Researcher: The target is an HTH cro/C1-type domain-containing protein from Gemella: MAPRNKHAKLQKRITDVCKANINFAILMGMSNVTLVKKLKDDGIWTTEEINKACKILQIPISEIPSYFF

The starting nanobody, numbered sequentially along its chain, is: EVQLVESGGGVVQPGGSLRLSCAASGSIFSIIVMAWYRQAPGKQRELVALISSSGDTGSADSVKGRFTISRVNAKDTVYLQMNSLRPEDTALYYCYMLERRGSEYYDYWGQGTLVTVSS

Predicted starting complex, target first:
Amino acid sequence: MAPRNKHAKLQKRITDVCKANINFAILMGMSNVTLVKKLKDDGIWTTEEINKACKILQIPISEIPSYFF
Amino acid sequence: EVQLVESGGGVVQPGGSLRLSCAASGSIFSIIVMAWYRQAPGKQRELVALISSSGDTGSADSVKGRFTISRVNAKDTVYLQMNSLRPEDTALYYCYMLERRGSEYYDYWGQGTLVTVSS
């Protein structure tokens, strides 16, 4: 049984807006390794990380559940 | 508060060059990153290039080798040197700044400067 990628929508938004994971990682102030772990595993996003990501990715607050949960 | 003012946009023929500048003014605390975004009609605003406070840079693959972002360390000013311009680079270019004030993050957008690449 293939696992569901719960961050697929977030990954697409990162690619659409920032054009590469490394660019988003720099904007977030985290390593690319850390970002990949947060996107591929059940990584935990803090409230500060979510808020910062939403500003960078232009995500409305009402859509946070669909991107991060 | 903080204001970002872009300049340097204009009309240029394919293969031409432009240099955009963005001057930040106001009460600035801790800049995390400054960047250029662009938005073509009917498209989503997208990152073009960025420069972090530590000097790390990034850019979209579509502009790599053609666009160079730089920052004057003593000033809150960033530049985007755009070479070998193509019609698909036509867009409104926005300056962006992300700063940290204590435990809070604030972002700022400029009004945009128009770049038109056409023969």
């Amino acid at each position: 049984m293939a696992p569901r990628n719960k961050h697929a929508k977030l990954q697409k938004r990162i690619t659409d807006v920032c054009k590469a994971n490394i660019n988003f990682a720099i904007l977030m102030g985290m390593s690319n390794v850390t970002l990949v772990k947060k996107l591929k595993d059940d990584g935990i996003w803090t409230t500060e990380e979510i808020n910062k990501a939403c500003k960078i990715l232009q995500i409305p607050i009402s859509e946070i559940p669909s991107y991060f949960f | 508060e903080v204001q970002l003012v872009e300049s340097g946009g204009g009309v240029v023929q394919p293969g031409g060059s432009l240099r955009l500048s963005c001057a930040a003014s106001g009460s600035i605390f801790s800049i995390i990153v400054m960047a250029w975004y662009r938005q073509a009609p009917g498209k989503q605003r997208e990152l073009v290039a960025l420069i972090s406070s530590s000097g790390d840079t990034g850019s979209a693959d579509s502009v790599k080798g053609r666009f160079t972002i730089s920052r004057v360390n003593a000033k809150d000013t960033v530049y985007l040197q755009m070479n070998s311009l193509r019609p698909e680079d036509t867009a409104l270019y926005y300056c962006y700044m992300l700063e940290r004030r204590g435990s809070e993050y604030y972002d700022y957008w400029g009004q945009g400067t128009l770049v038109t690449v056409s023969s």

Modeller: All structures and effects on binding here are computed predictions, not measurements.

Researcher: Were the binder to carry F29S, S30R and I32A in CDR1, how would it fare against the starting design?

Modeller: It is predicted to bind better, and becomes the incumbent. Binder positions 29 and 30 make no steady contact before or after, while Ala32 loses isoleucine's faint touch on target Leu27 and Lys52. The contacts don't explain the gain, and no single mutation can be credited.

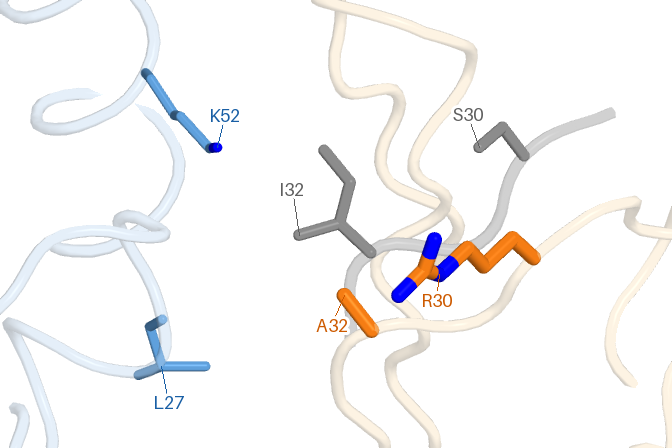
I32A and S30R with target Leu27 and Lys52, old side chains in gray, new ones in orange and target residues in blue. Here and below, any dashes link polar atoms that lie close in one sampled model; some don't hold up in repeat predictions, and the text doesn't count them.

Researcher: Are S59L in CDR2, with L98H and Y105I in CDR3, likely to make it stickier?

Modeller: No, it is predicted to be far less sticky than the incumbent. Ser59 grazes target Asn23, and Leu98 and Tyr105 rest against target Lys52, whose long hydrocarbon stem can accommodate nonpolar neighbours. The variant has no reliable placement, so its contacts are unknown.

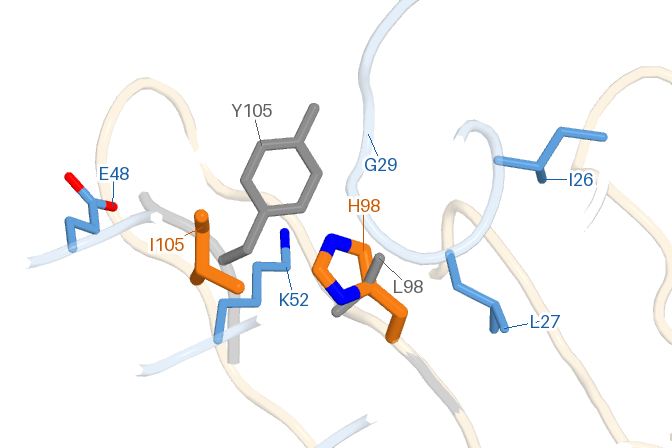
L98H and Y105I overlaid on the earlier pose, with target Leu27, Glu48 and Lys52.

Researcher: Does V33W in CDR1 sacrifice predicted binding strength?

Modeller: Yes, a great deal. Val33 sits against target Leu27, and with tryptophan no convincing complex emerges. Both are hydrophobic, so the large ring system probably lacks room.

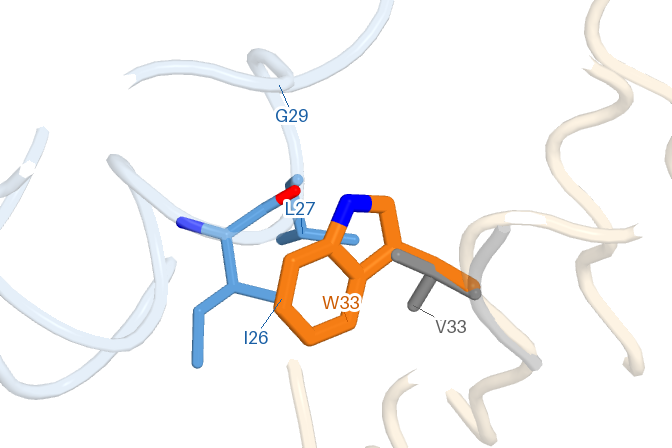
V33W overlaid on the earlier pose, with target Ile26, Leu27 and Gly29.

Researcher: How would L50N and S52V in CDR2, plus L98F, compare with the incumbent?

Modeller: Far worse, in the prediction, with no dependable pose. Leu50 covers target Asn23, Ile26 and Leu27, Ser52 brushes Ile26, and Leu98 meets Lys52. Polar asparagine may suit that largely greasy patch poorly, but the other mutations could also be responsible.

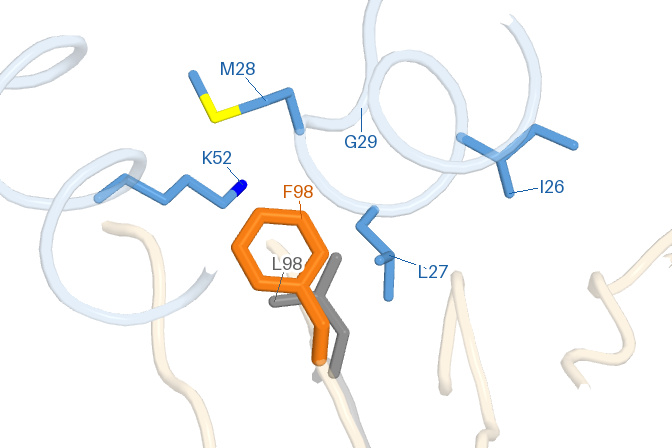
L98F overlaid on the earlier pose, with target Ile26, Leu27 and Lys52.

Researcher: Is Y105H alone likely to make the binder stickier?

Modeller: No, predicted binding is far weaker. Tyr105 lies against target Lys52, whereas the histidine variant finds no clear position. A smaller, more polar ring may cover the lysine less well.

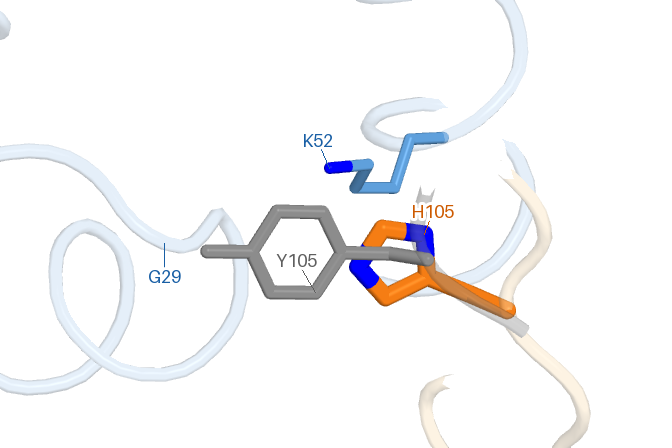
Y105H with target Gly29 and Lys52.

Researcher: Does S59R cost any predicted strength?

Modeller: No, strength is about the same, so the incumbent stays. Ser59 only grazes target Asn23, while Arg59 hydrogen-bonds to it through its own backbone. That bond needs no particular side chain, which may explain the tolerance.

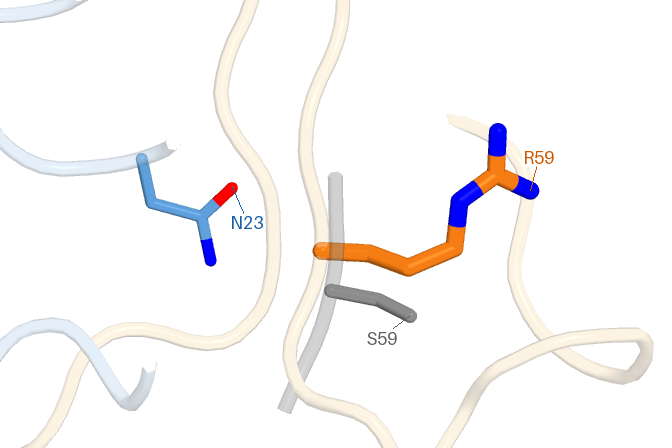
S59R with target Asn23.

Researcher: How would the binder fare with L98A and Y105D?

Modeller: It is expected to do far worse, and its placement becomes uncertain. Both original residues lean on target Lys52. Aspartate could in principle pair with lysine, but that apparently cannot offset shrinking both side chains.

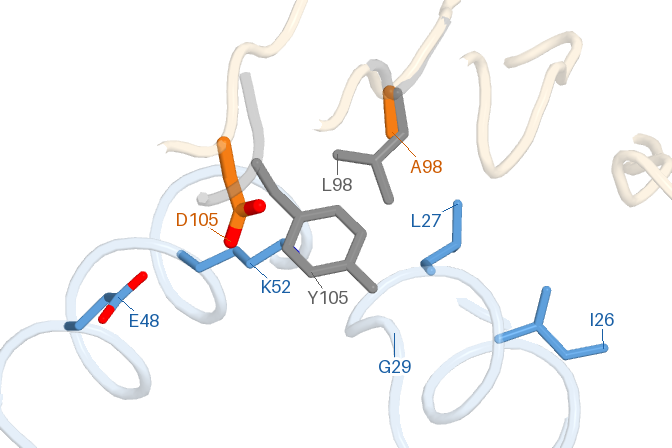
L98A and Y105D overlaid on the earlier pose, with target Leu27, Glu48 and Lys52.

Researcher: Are V33Y, L50Y and Y105L likely to increase stickiness?

Modeller: No, the prediction is far less sticky, without a credible pose. Val33 and Leu50 share target Leu27, so two tyrosines might crowd it. The ring against target Lys52 disappears too, leaving the cause unresolved.

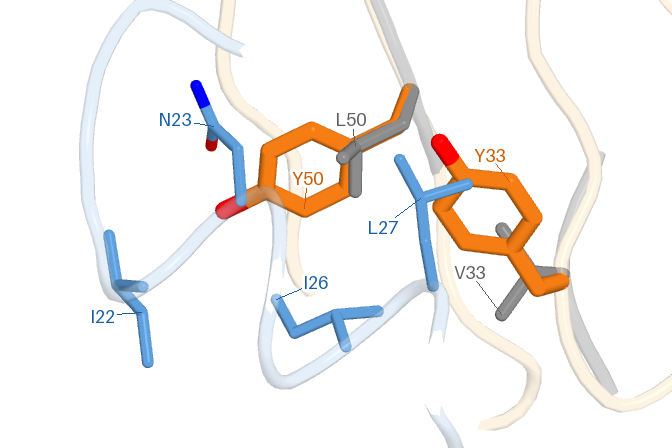
V33Y and L50Y overlaid on the earlier pose, with target Asn23, Ile26 and Leu27.

Researcher: Do S59V, L98T and the CDR3 mutation D107L sacrifice strength?

Modeller: Yes, the computed loss is large, and the binding pose is unresolved. Ser59 skims target Asn23, Leu98 contacts Lys52, and Asp107 rests against Lys55. Threonine offers less nonpolar surface, and Leu107 removes a negative charge beside a lysine; either could matter.

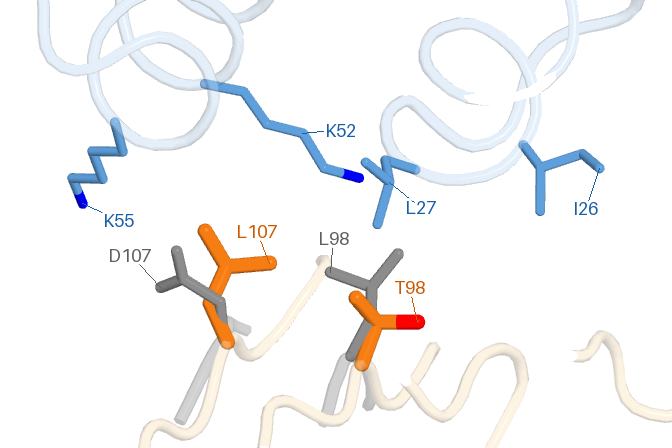
L98T and D107L with target Leu27, Lys52 and Lys55.

Researcher: How would L98D alone compare with the incumbent?

Modeller: It is predicted to be far worse. Leucine's contact with target Lys52 gives way to no definite arrangement. I infer that this position needs nonpolar packing more than an opposite charge.

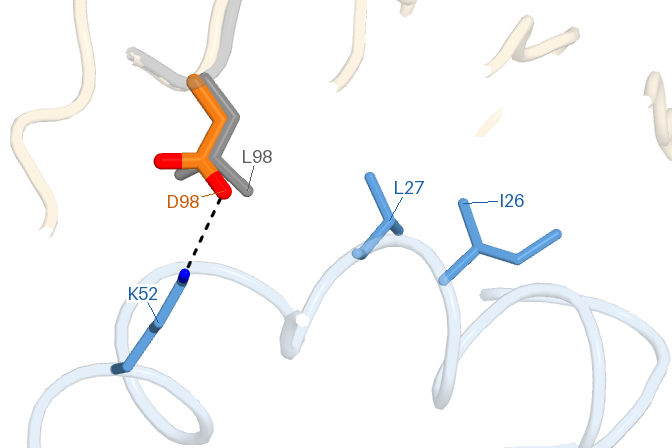
L98D with target Ile26, Leu27 and Lys52.

Researcher: Should L50E, L98A and Y105P make it stickier?

Modeller: No, it is modelled as far less sticky, with no trustworthy pose. Glutamate would put charge where Leu50 meets target Ile26 and Leu27, while alanine and proline would strip packing from target Lys52. Their separate effects are unknown.

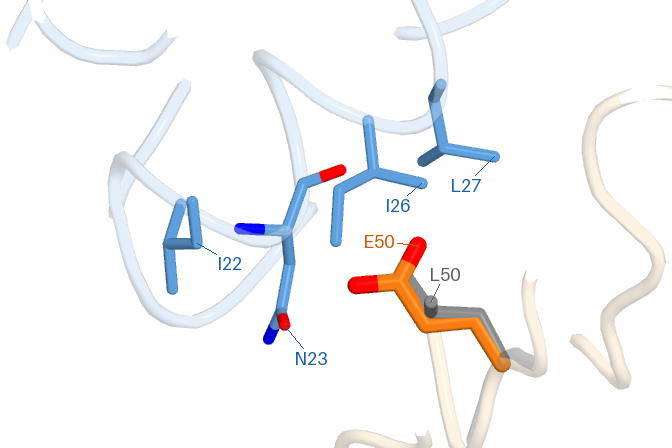
L50E overlaid on the earlier pose, with target Asn23, Ile26 and Leu27.

Researcher: Does Y105A give up predicted strength?

Modeller: Yes, heavily. A methyl group replaces the ring against target Lys52, and the binder no longer settles into place. This suggests the tyrosine side chain itself supports the interface.

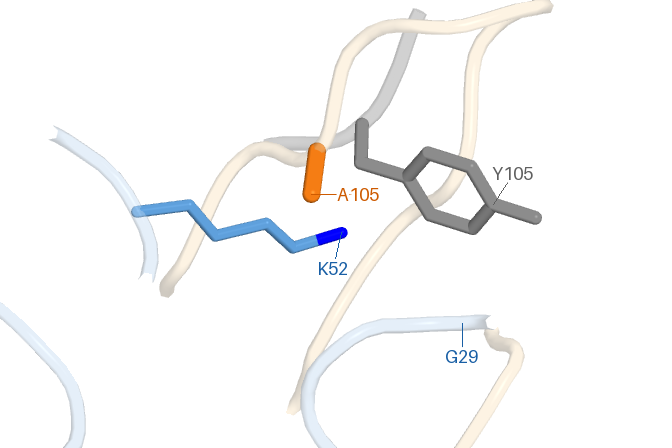
Y105A overlaid on the earlier pose, with target Gly29 and Lys52.

Researcher: Were the binder to carry V33T, how would it fare?

Modeller: It is predicted to bind better, making it the new incumbent. Valine presses on target Leu27, whereas threonine only brushes it. Threonine keeps valine's size and branching while adding a hydroxyl, but the lighter contact doesn't explain the improvement.

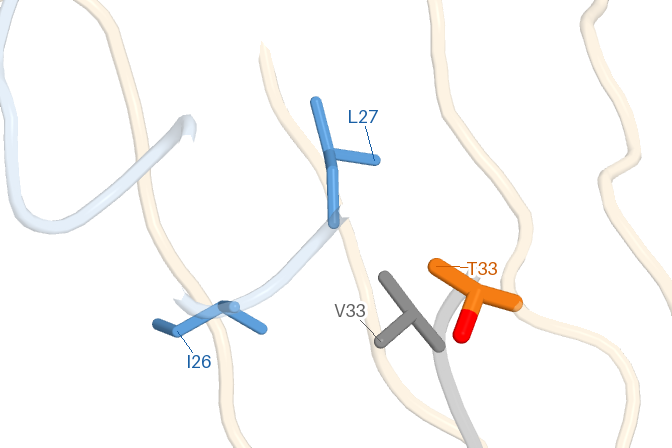
V33T with target Ile26 and Leu27.

Researcher: Is Y105Q likely to add stickiness?

Modeller: No, it is expected to be far less sticky. In this incumbent, Tyr105 lies against both target Glu48 and Lys52; the glutamine variant has no reliable pose. Hydrogen-bonding ability alone seems a poor substitute for the broad ring.

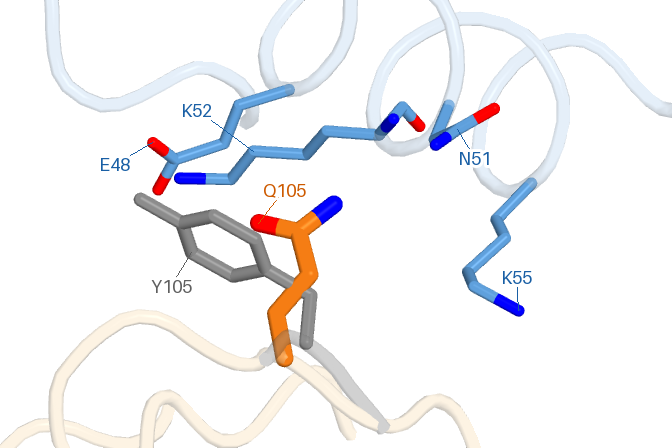
Y105Q overlaid on the earlier pose, with target Glu48, Lys52 and Lys55.

Researcher: Does S52T, with Y96T and Y105R in CDR3, sacrifice strength?

Modeller: Yes, predicted strength falls sharply, and no clear complex forms. Ser52 lightly touches target Ile26, Tyr96 grazes Lys55 and Ile56, and Tyr105 meets Glu48 and Lys52. Arginine might suit the glutamate yet repel the lysine, though its effect isn't isolated.

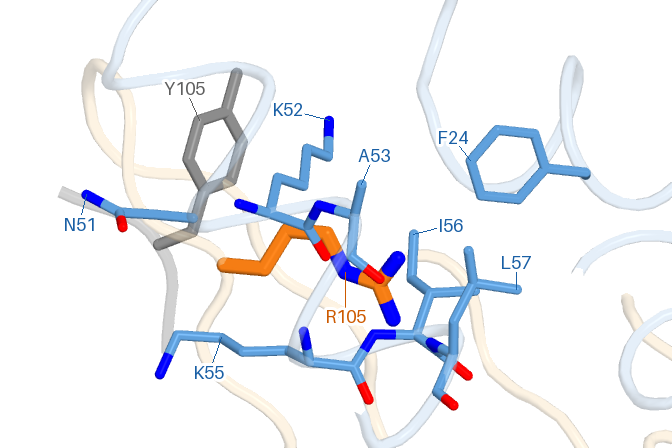
Y105R overlaid on the earlier pose, with target Lys52, Lys55 and Ile56.

Researcher: How would S59D, with S103Y in CDR3, fare against the incumbent?

Modeller: The pair is predicted to bind better and is carried forward. Asp59 keeps serine's backbone hydrogen bond to target Asn23, and Tyr103, like the serine before it, just brushes target Glu48. These unchanged contacts neither explain the gain nor single out a mutation.

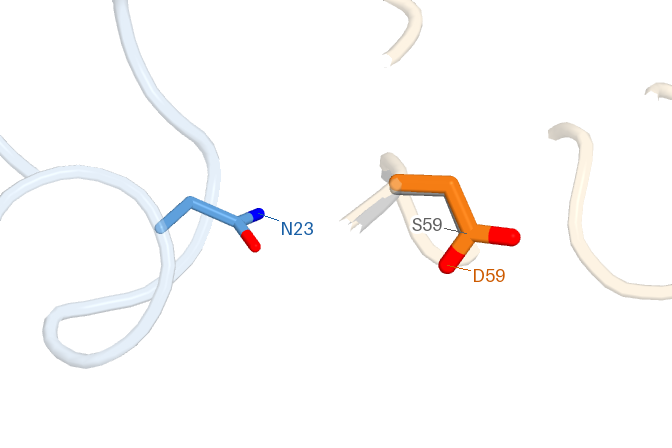
S59D with target Asn23.

Researcher: Which design is best overall?

Modeller: The one carrying F29S, S30R, I32A, V33T, S59D and S103Y. It is predicted to bind far better than the start, with a confidently modelled interface: EVQLVESGGGVVQPGGSLRLSCAASGSISRIATMAWYRQAPGKQRELVALISSSGDTGDADSVKGRFTISRVNAKDTVYLQMNSLRPEDTALYYCYMLERRGYEYYDYWGQGTLVTVSS

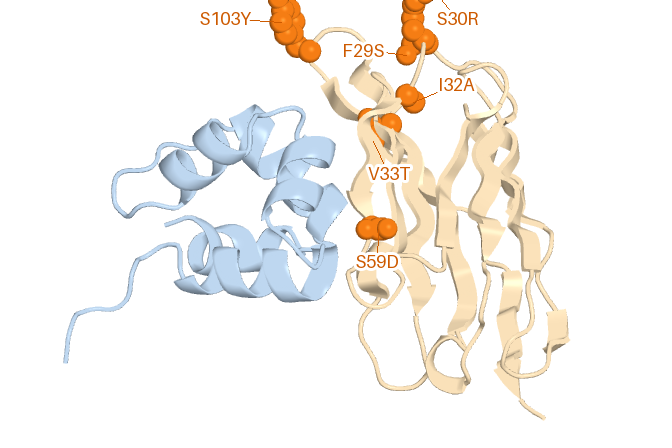
The whole final complex, with the target pale blue, the binder pale orange and side chains that differ from the start as orange spheres.

Researcher: What does this target want from a binder?

Modeller: The predictions favor nonpolar packing on two helical patches. On one, binder Leu47 and Leu50 cover target Asn23 and Leu27, with Leu50 also reaching Ile26. On the other, Leu98 meets target Lys52 and Ile56, Tyr105 packs against and hydrogen-bonds to Lys52, and Asp107 lies against Lys55. The case for keeping tyrosine at 105 is strongest, since histidine, alanine and glutamine each bring a large predicted loss alone. So does aspartate at 98, while Leu50 and Asp107 change only in combinations.

The framework contributes too, though no round varies it. Binder Glu46 forms a salt bridge with target Lys19, which Ala60 also contacts. Leu47 makes a backbone hydrogen bond with target Val17, Tyr37 bonds to the backbone of target Ile56, Gln44 bonds to target Arg13, and Arg45 and Trp109 rest against target Gln58.

The predicted gains come from lighter contacts and the periphery. Position 33 favors a small side chain, preferably threonine, and position 59 accommodates serine, arginine or aspartate. The predictions argue against bulky rings at 33, and against trading the packing at 98 or 105 for a charge merely because a lysine is nearby.